Student: The target is a MauM/NapG family ferredoxin-type protein from Desulfuromonadia: MGDENPKGSISRRQFLKGSAVTPLALMLAGGAIASVYLRPADARGFTLRPPGAVAEKRFLAACVRCGMCAQACPYQAIKLAGGEAGAGIGTPVITPRETPCYLCQDLPCVKACPSGALDKKLEDIEQVRMGTAVIIDRESCLSIRGLRCEVCYRQCPLIDKAITLQLRHNTRTDEHTIMEPVVHKEKCVGCGICENSCVLPKPVIVVRRTVEVQKDSYDF

The starting minibinder is: QEEALKRIREILKKGKDPSYEEIKEAVKEIKREYPDDEFFIYKILYLMFQNGYSAKEIRQIYKEAQ

Predicted starting complex, target first:
């Protein structure tokens, strides 16, 4: 998940109790309601697009919300977003802690998409770019804390390419015994298998969306 | 803590299906005894994984062990 710069806070006027509602107050309430629906799609939390998704702005414009990708997924990893997604309502999302993308070689979700919101030029699973796995809580990671966990490394379908184990000094015990998992962002496809596989209740490795910057578009 | 780890290992020796309810109760007790030691709890979850529990099962047991 890319943590885009938060949008500036929506300024809301507090309504006075017991006052007669004026046309101006109704217009301000309408503006506050509309601003909720205009929230950026990336503020919806920790969900991913299916493999092959074009950049988010183009994705929202191109997706016809048909659900064909979700029907095509043999693992039922793709769900359609609800009203909390704002402009993204009805669009396909993957939540890795529920069910990650298993990188089907034939990319049935991409083939099923009628509009090109999932780009059919994608044929090689190593070129998938759903996001990047990031270790967000090193202090909780069992491997970094000195246990031989290695679950995220061993479950990665691009083992030794997208994720490696590197020997590190164990600063807690002052011994050279830590096998730290290291994600290589240029090779990680962002499938979410590592996030799903983390045994901890709160995963210490999570996938964040890849941020694309367009020349004429900057978010603050 | 060593006595708690020994208990967990003895429970897990019984195999996954026979140990399920016992391990859930043990995790519940350990969460109550060591509420501020998250890493100790995580070590217990790791032992469960080493003894055949999947990550999904471990997370479910952790949730149920209130």
């Amino acid at each position: 998940m890319g943590d885009e710069n938060p949008k500036g806070s929506i300024s809301r006027r507090q309504f006075l109790k017991g006052s007669a509602v004026t046309p101006l107050a109704l217009m301000l309430a309408g503006g506050a309601i509309a601003s909720v629906y205009l929230r950026p799609a990336d503020a919806r939390g920790f969900t991913l697009r299916p493999p092959g998704a074009v950049a988010e702005k183009r994705f929202l414009a191109a997706c016809v919300r048909c659900g064909m990708c979700a029907q095509a997924c043999p693992y039922q990893a793709i769900k359609l977003a609800g009203g909390e997604a704002g402009a993204g309502i009805g669009t396909p999302v993957i939540t890795p802690r529920e069910t990650p993308c298993y990188l089907c070689q034939d990319l049935p979700c991409v083939k099923a998409c009628p509009s090109g919101a999932l780009d059919k030029k994608l044929e090689d699973i190593e070129q998938v770019r759903m996001g990047t796995a990031v270790i967000i809580d090193r202090e909780s990671c069992l491997s970094i804390r000195g246990l031989r966990c290695e679950v995220c490394y061993r479950q990665c379908p691009l083992i030794d390419k997208a994720i490696t184990l590197q020997l590190r000094h164990n600063t807690r015990t002052d011994e050279h015994t830590i096998m730290e998992p290291v994600v290589h962002k240029e090779k990680c496809v962002g499938c979410g298998i590592c996030e799903n596989s983390c045994v901890l209740p709160k995963p210490v490795i999570v996938v964040r969306r890849t941020v694309e910057v367009q020349k004429d578009s900057y978010d603050f | 803590q060593e006595e708690a780890l020994k208990r967990i290992r003895e429970i897990l020796k019984k195999g996954k299906d026979p140990s399920y309810e016992e391990i859930k109760e043990a995790v519940k007790e350990i969460k109550r005894e060591y509420p501020d030691d998250e890493f100790f709890i995580y070590k217990i979850l790791y032992l469960m994984f080493q003894n055949g529990y999947s990550a999904k099962e471990i997370r479910q047991i952790y949730k149920e062990a209130q």

Tutor: Every structure and outcome here is a computed prediction, unchecked by experiment.

Student: Imagine the binder with D17A and I58V. D17, in a loop, has no lasting target contact, while I58, in helix 4, rests against the target's V199. How would affinity compare?

Tutor: Predicted affinity is roughly unchanged, so the starting design stays as the reference. A17 makes no contact either, and the shorter V58 only grazes V199, a loss that seems tolerable here.

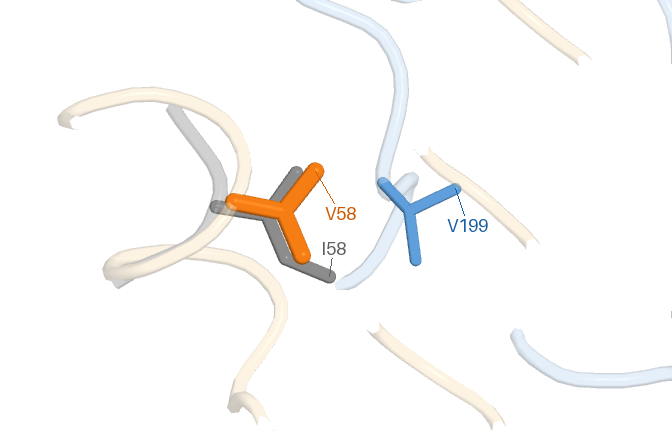
I58V beside the target's V199, with the old side chain gray, the new one orange and target residues blue. Here and below, any dashes link polar atoms that lie close in one sampled model; the description keeps to bonds found in a majority of the models.

Student: Are F39M, Y46L and A55S worth making? In helix 3, F39 lies against the target's L142, R145 and L147, while Y46 touches L142, L147, R148 and C149 and hydrogen-bonds to R148's backbone. A55, in helix 4, meets S197 and V199.

Tutor: Probably, yes. A gain in binding is predicted, and this becomes the reference. M39 keeps the same partners, and L46 retains only L147 and C149. S55 gives up V199 but hydrogen-bonds to the backbone of the target's S197. That bond may help, as may a leaner fit along helix 3, but no single replacement can take the credit.

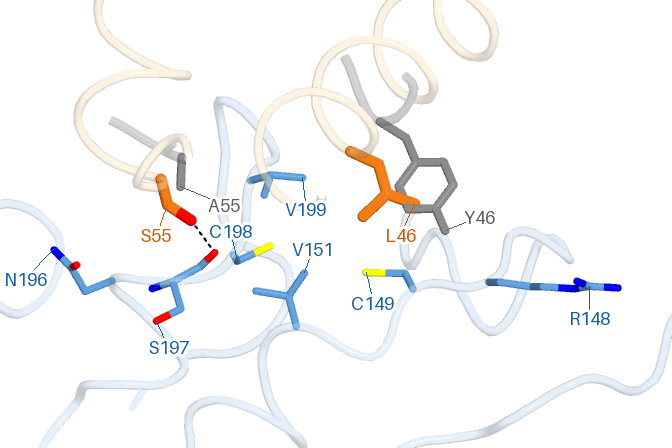
Y46L and A55S, with target residues including R148, C149, S197 and V199.

Student: How should Y42D, I58V and R59M together rank? Y42, in helix 3, contacts the target's L142, L200 and P201, and I58 now just brushes V199. R59, in helix 4, lies against the target's R97 and hydrogen-bonds to the backbones of R97 and N196.

Tutor: Far below the reference in predicted binding. No reliable bound structure emerges, so the new contacts are unknown. Plausibly, aspartate suits the nonpolar patch poorly, and methionine cannot supply arginine's hydrogen bonds.

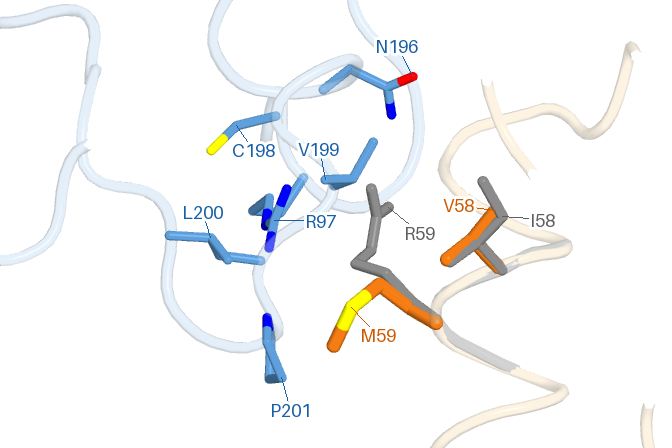
R59M and I58V overlaid on the earlier pose, near the target's R97, N196 and V199.

Student: Suppose we make L46F, Q50N and R59N. L46 sits against the target's L147 and C149, Q50 grazes R148, and R59 bonds to the target's backbone. What happens to affinity?

Tutor: It is predicted to be much lower, again without a trustworthy pose. Asparagine can donate hydrogen bonds but may be too short to stand in for R59, and phenylalanine may crowd position 46.

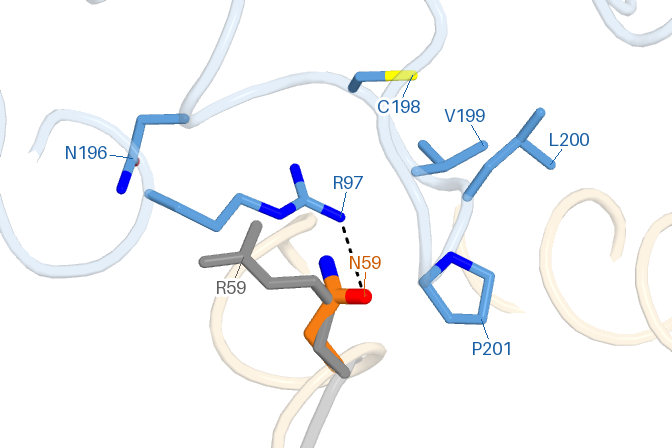
R59N, with the target's R97, N196 and C198 through P201.

Student: Would M39D with R59Y pay off? M39 touches the target's L142, R145 and L147, and R59 has its backbone bonds, though close to the positive R97.

Tutor: Probably not; predicted binding falls sharply. D39 forms salt bridges with the target's R145 and R172 but gives up the nonpolar contacts. Y59 leans on P201 without the backbone bonds, and the binder's Y42 loses P201. The new charge pairing apparently cannot cover those losses.

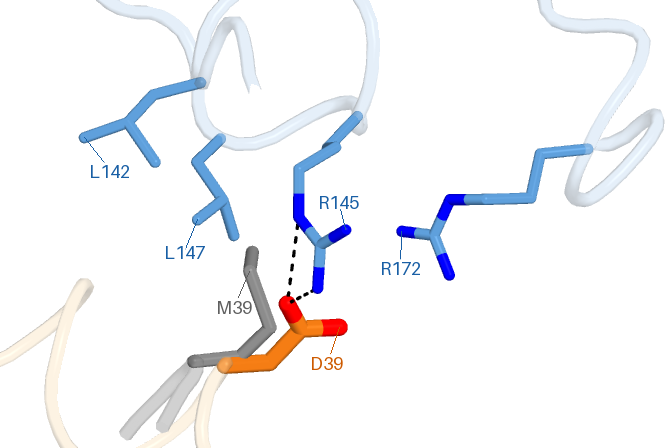
M39D among the target's L142, R145, L147 and R172.

Student: Where would Y42M with R59W rank? Y42 spans the target's L142, L200 and P201, and R59 bonds to R97 and N196.

Tutor: Far below the reference, by prediction. M42 keeps only L142, which the binder's M39 loses. W59 lies along the target's V199, L200 and P201 and bonds to V199's backbone. Hydrophobic bulk there seems not to make up for losing arginine's bonds and tyrosine's broad ring.

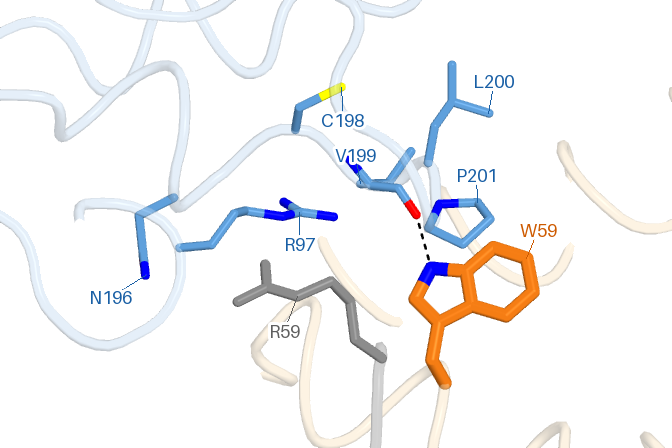
R59W, with the target's R97, N196 and C198 through P201.

Student: Picture S19G, M48I and F49Y. S19 and M48 have no persistent target contact, while F49, in helix 3, touches the target's V151 and V199. How would affinity compare?

Tutor: Predicted affinity is higher, making this the reference. G19 and I48 stay clear of the target. Y49 leaves V199, keeps V151 and hydrogen-bonds to Q155. The binder's R59 also gains V199 and a bond to C198's backbone, though a few other contacts lapse. The added hydroxyl finding a polar partner is a plausible cause, but it is not tried alone.

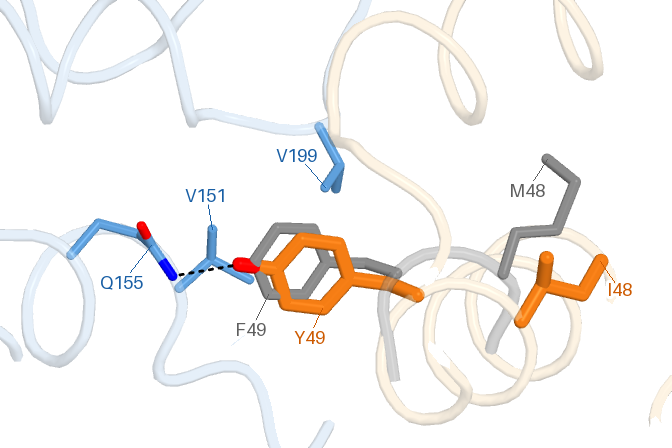
F49Y and M48I, with the target's V151, Q155 and V199.

Student: Is there any value in K14L and K31R? These lysines, in helices 1 and 2, have no regular contact with the target.

Tutor: Probably, yes. Binding is predicted to improve, so both carry forward into the reference. Neither new residue engages the target, although the binder's Y42 gains V199. The contacts do not explain how these replacements help.

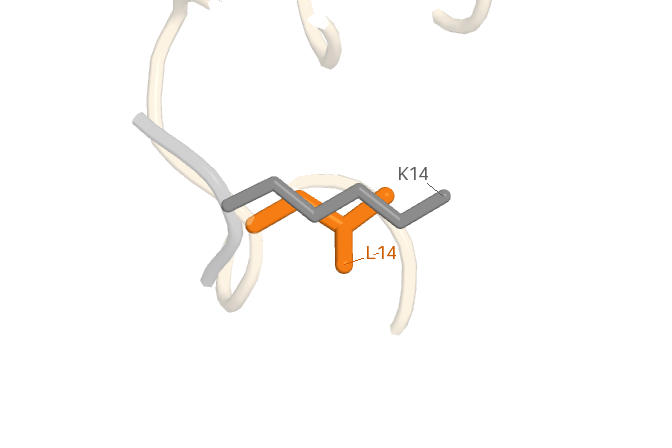
K14L, with no target residue near enough to draw.

Student: How would P18E, I23L and K43E rank? P18 and I23 are off the interface, and K43, in helix 3, skims the target's L147.

Tutor: Below the reference in modelled binding. E18 and L23 remain off the interface, and E43 still skims L147. The binder's Y42 loses V199, which may matter, but the cause is unclear.

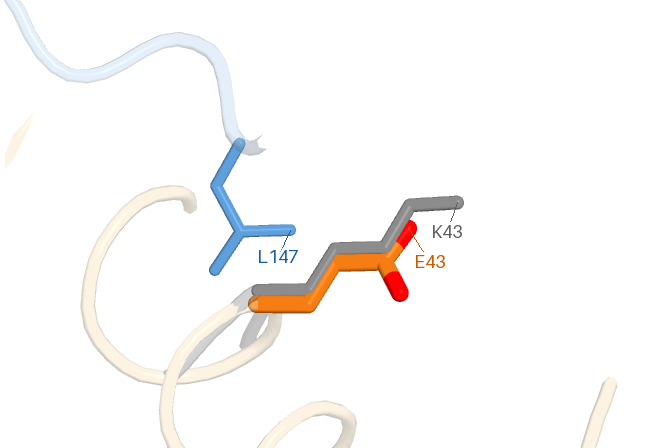
K43E beside the target's L147.

Student: Imagine K43E with I58V instead. K43 grazes the target's L147, and I58 now rests on V199. How does affinity compare?

Tutor: Lower than the reference, as predicted by the model. Both new residues keep those contacts, but Y42 again loses V199. I58V was tolerated in an earlier setting, so neither replacement can be blamed with confidence.

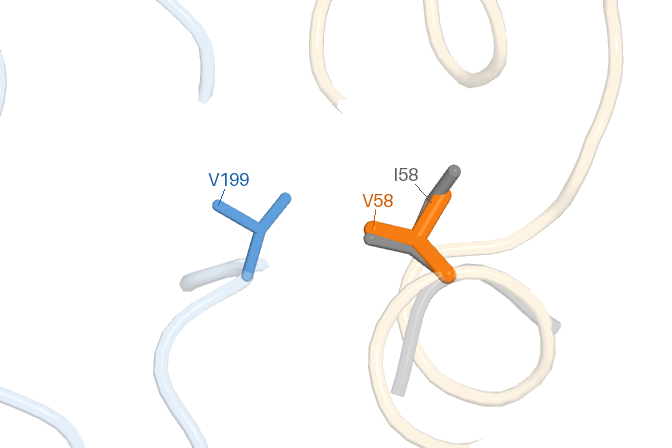
I58V beside the target's V199, with the old binder overlaid on the new pose.

Student: Are M39L, S55D and R59E worthwhile? M39 touches the target's R145 and L147, and S55 bonds to S197's backbone. R59 lies along R97, V199 and L200 and bonds to the backbones of N196 and C198.

Tutor: Probably not; a large drop in binding is predicted, with no dependable pose. Glutamate might seem a match for the target's R97, but carboxylates cannot donate hydrogen bonds to backbone carbonyls, as serine and arginine presumably do here.

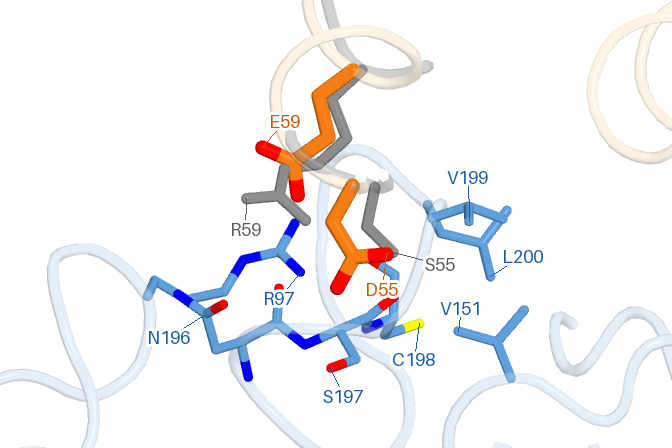
R59E and S55D overlaid on the earlier pose, near the target's R97, N196, S197 and C198.

Student: Where does Y20F with K43E fall? Y20, in helix 2, has no steady partner on the target, and K43 brushes L147.

Tutor: Level with the reference in predicted binding, so neither is kept. F20 stays off the target and E43 brushes L147. Reversing this peripheral charge evidently need not be costly.

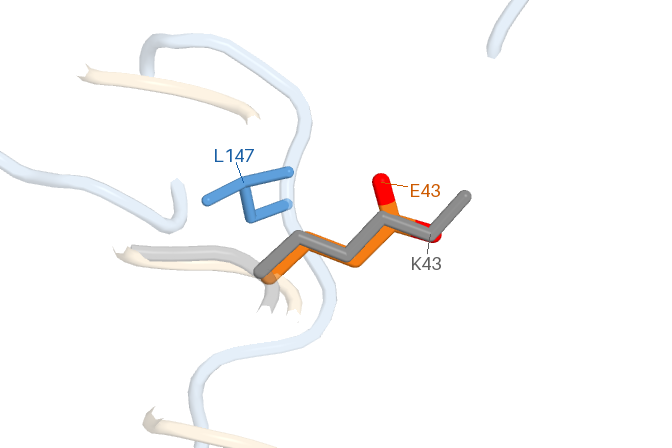
K43E next to the target's L147.

Student: Consider P18E, K28R and K43E. Of the old residues, only K43 reaches the target, lightly, at L147. How would affinity compare?

Tutor: Predicted affinity is comparable, and the reference stands. The contacts are essentially unchanged. Both neutral K43E mutants keep Y42 against the target's V199, and both weaker ones lose that contact, which is suggestive but only a correlation.

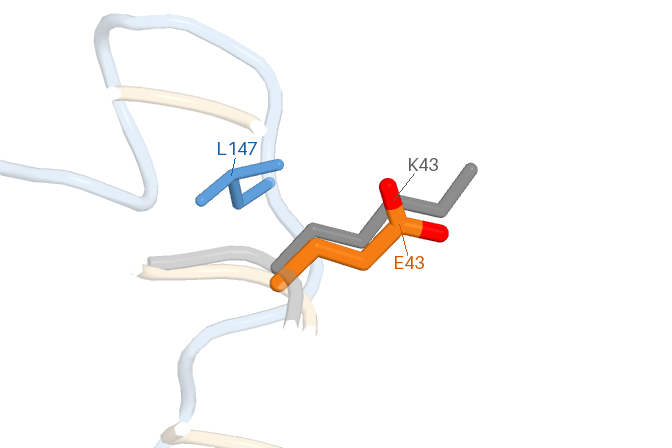
K43E, with the target's L147.

Student: Is I58R with R59F worth trying? I58 rests on the target's V199, and R59 bonds to the backbones of N196 and C198.

Tutor: Probably not; binding is predicted to fall steeply. R58 bonds to the backbone of the target's S197, while the binder's S55 switches from S197 to N196. F59 touches only R97, and Y42 trades V199 for P201. An arginine one position over apparently cannot take on R59's role.

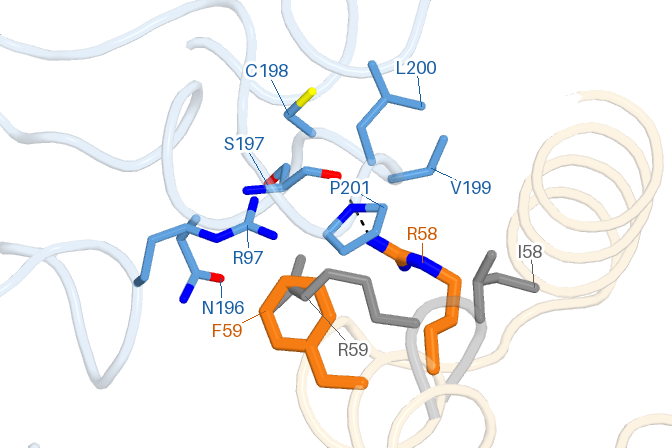
R59F and I58R, with the target's R97 and N196 through P201.

Student: How should Y42T, I58Y and R59F rank? Y42 covers the target's L142, V199 and L200, I58 meets V199, and R59 holds the N196 and C198 backbones.

Tutor: Far below the reference in predicted binding, with no convincing pose. Threonine probably covers too little of the nonpolar patch, and phenylalanine offers no hydrogen bond donor.

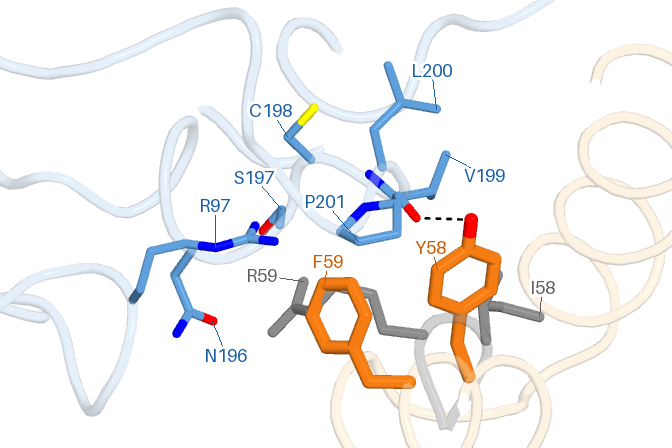
R59F and I58Y overlaid with the target's R97 and N196 through P201.

Student: Imagine K43M with L46F. K43 skims the target's L147, and L46 fits against L147 and C149. What becomes of affinity?

Tutor: It is predicted to be much lower, even with R59 intact. M43 still skims L147, while F46 keeps C149 but swaps L147 for L142. Despite gains elsewhere, the binder's M39 loses L147, Y42 loses V199, and Y49 loses its bond to Q155. The ring may shift helix 3, which would fit both L46F mutants faring badly and Y46L being part of a gain.

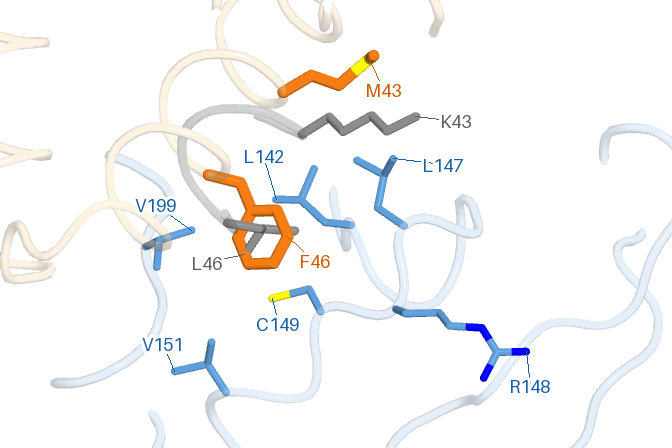
L46F and K43M, with target residues including L142, L147 and C149.

Student: Which design is best overall?

Tutor: The one carrying K14L, S19G, K31R, F39M, Y46L, M48I, F49Y and A55S. It has a confidently modelled interface and is predicted to bind far better than the start: QEEALKRIREILKLGKDPGYEEIKEAVKEIRREYPDDEMFIYKILLLIYQNGYSSKEIRQIYKEAQ

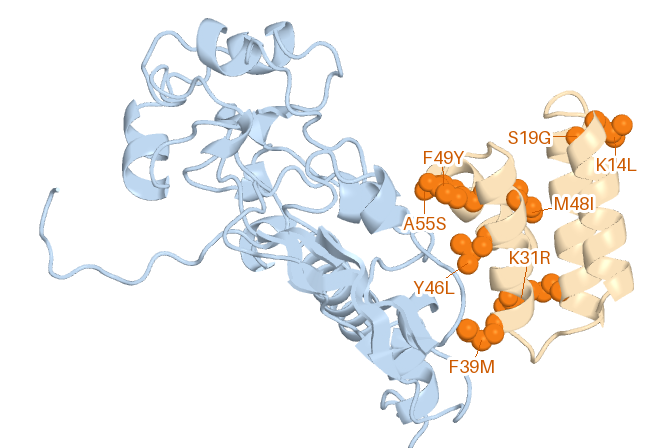
The final complex, with the target pale blue, the binder pale orange and side chains that differ from the start as orange spheres.

Student: What does this target want from a binder?

Tutor: The predictions favor nonpolar packing from helix 3 and well-placed hydrogen bonds from helix 4. On helix 3, that means methionine at 39 against the target's R145 and L147, tyrosine at 42 across L142, V199 and L200, and leucine at 46 against L147 and C149. Tyrosine at 49 adds a ring on V151 and a hydroxyl for Q155.

On helix 4, they favor a small donor, serine, at 55 for the target's S197 backbone, and arginine at 59 for the N196 and C198 backbones. I58 and Y62 supply nonpolar contact with V199 and P201.

Above all, they argue against replacing R59, despite the target's like-charged R97 nearby: every mutant without it fares far worse, though each carries other replacements too. With the same caution, avoid shrinking Y42, putting phenylalanine at 46, or placing acidic side chains at 39, 42 or 55.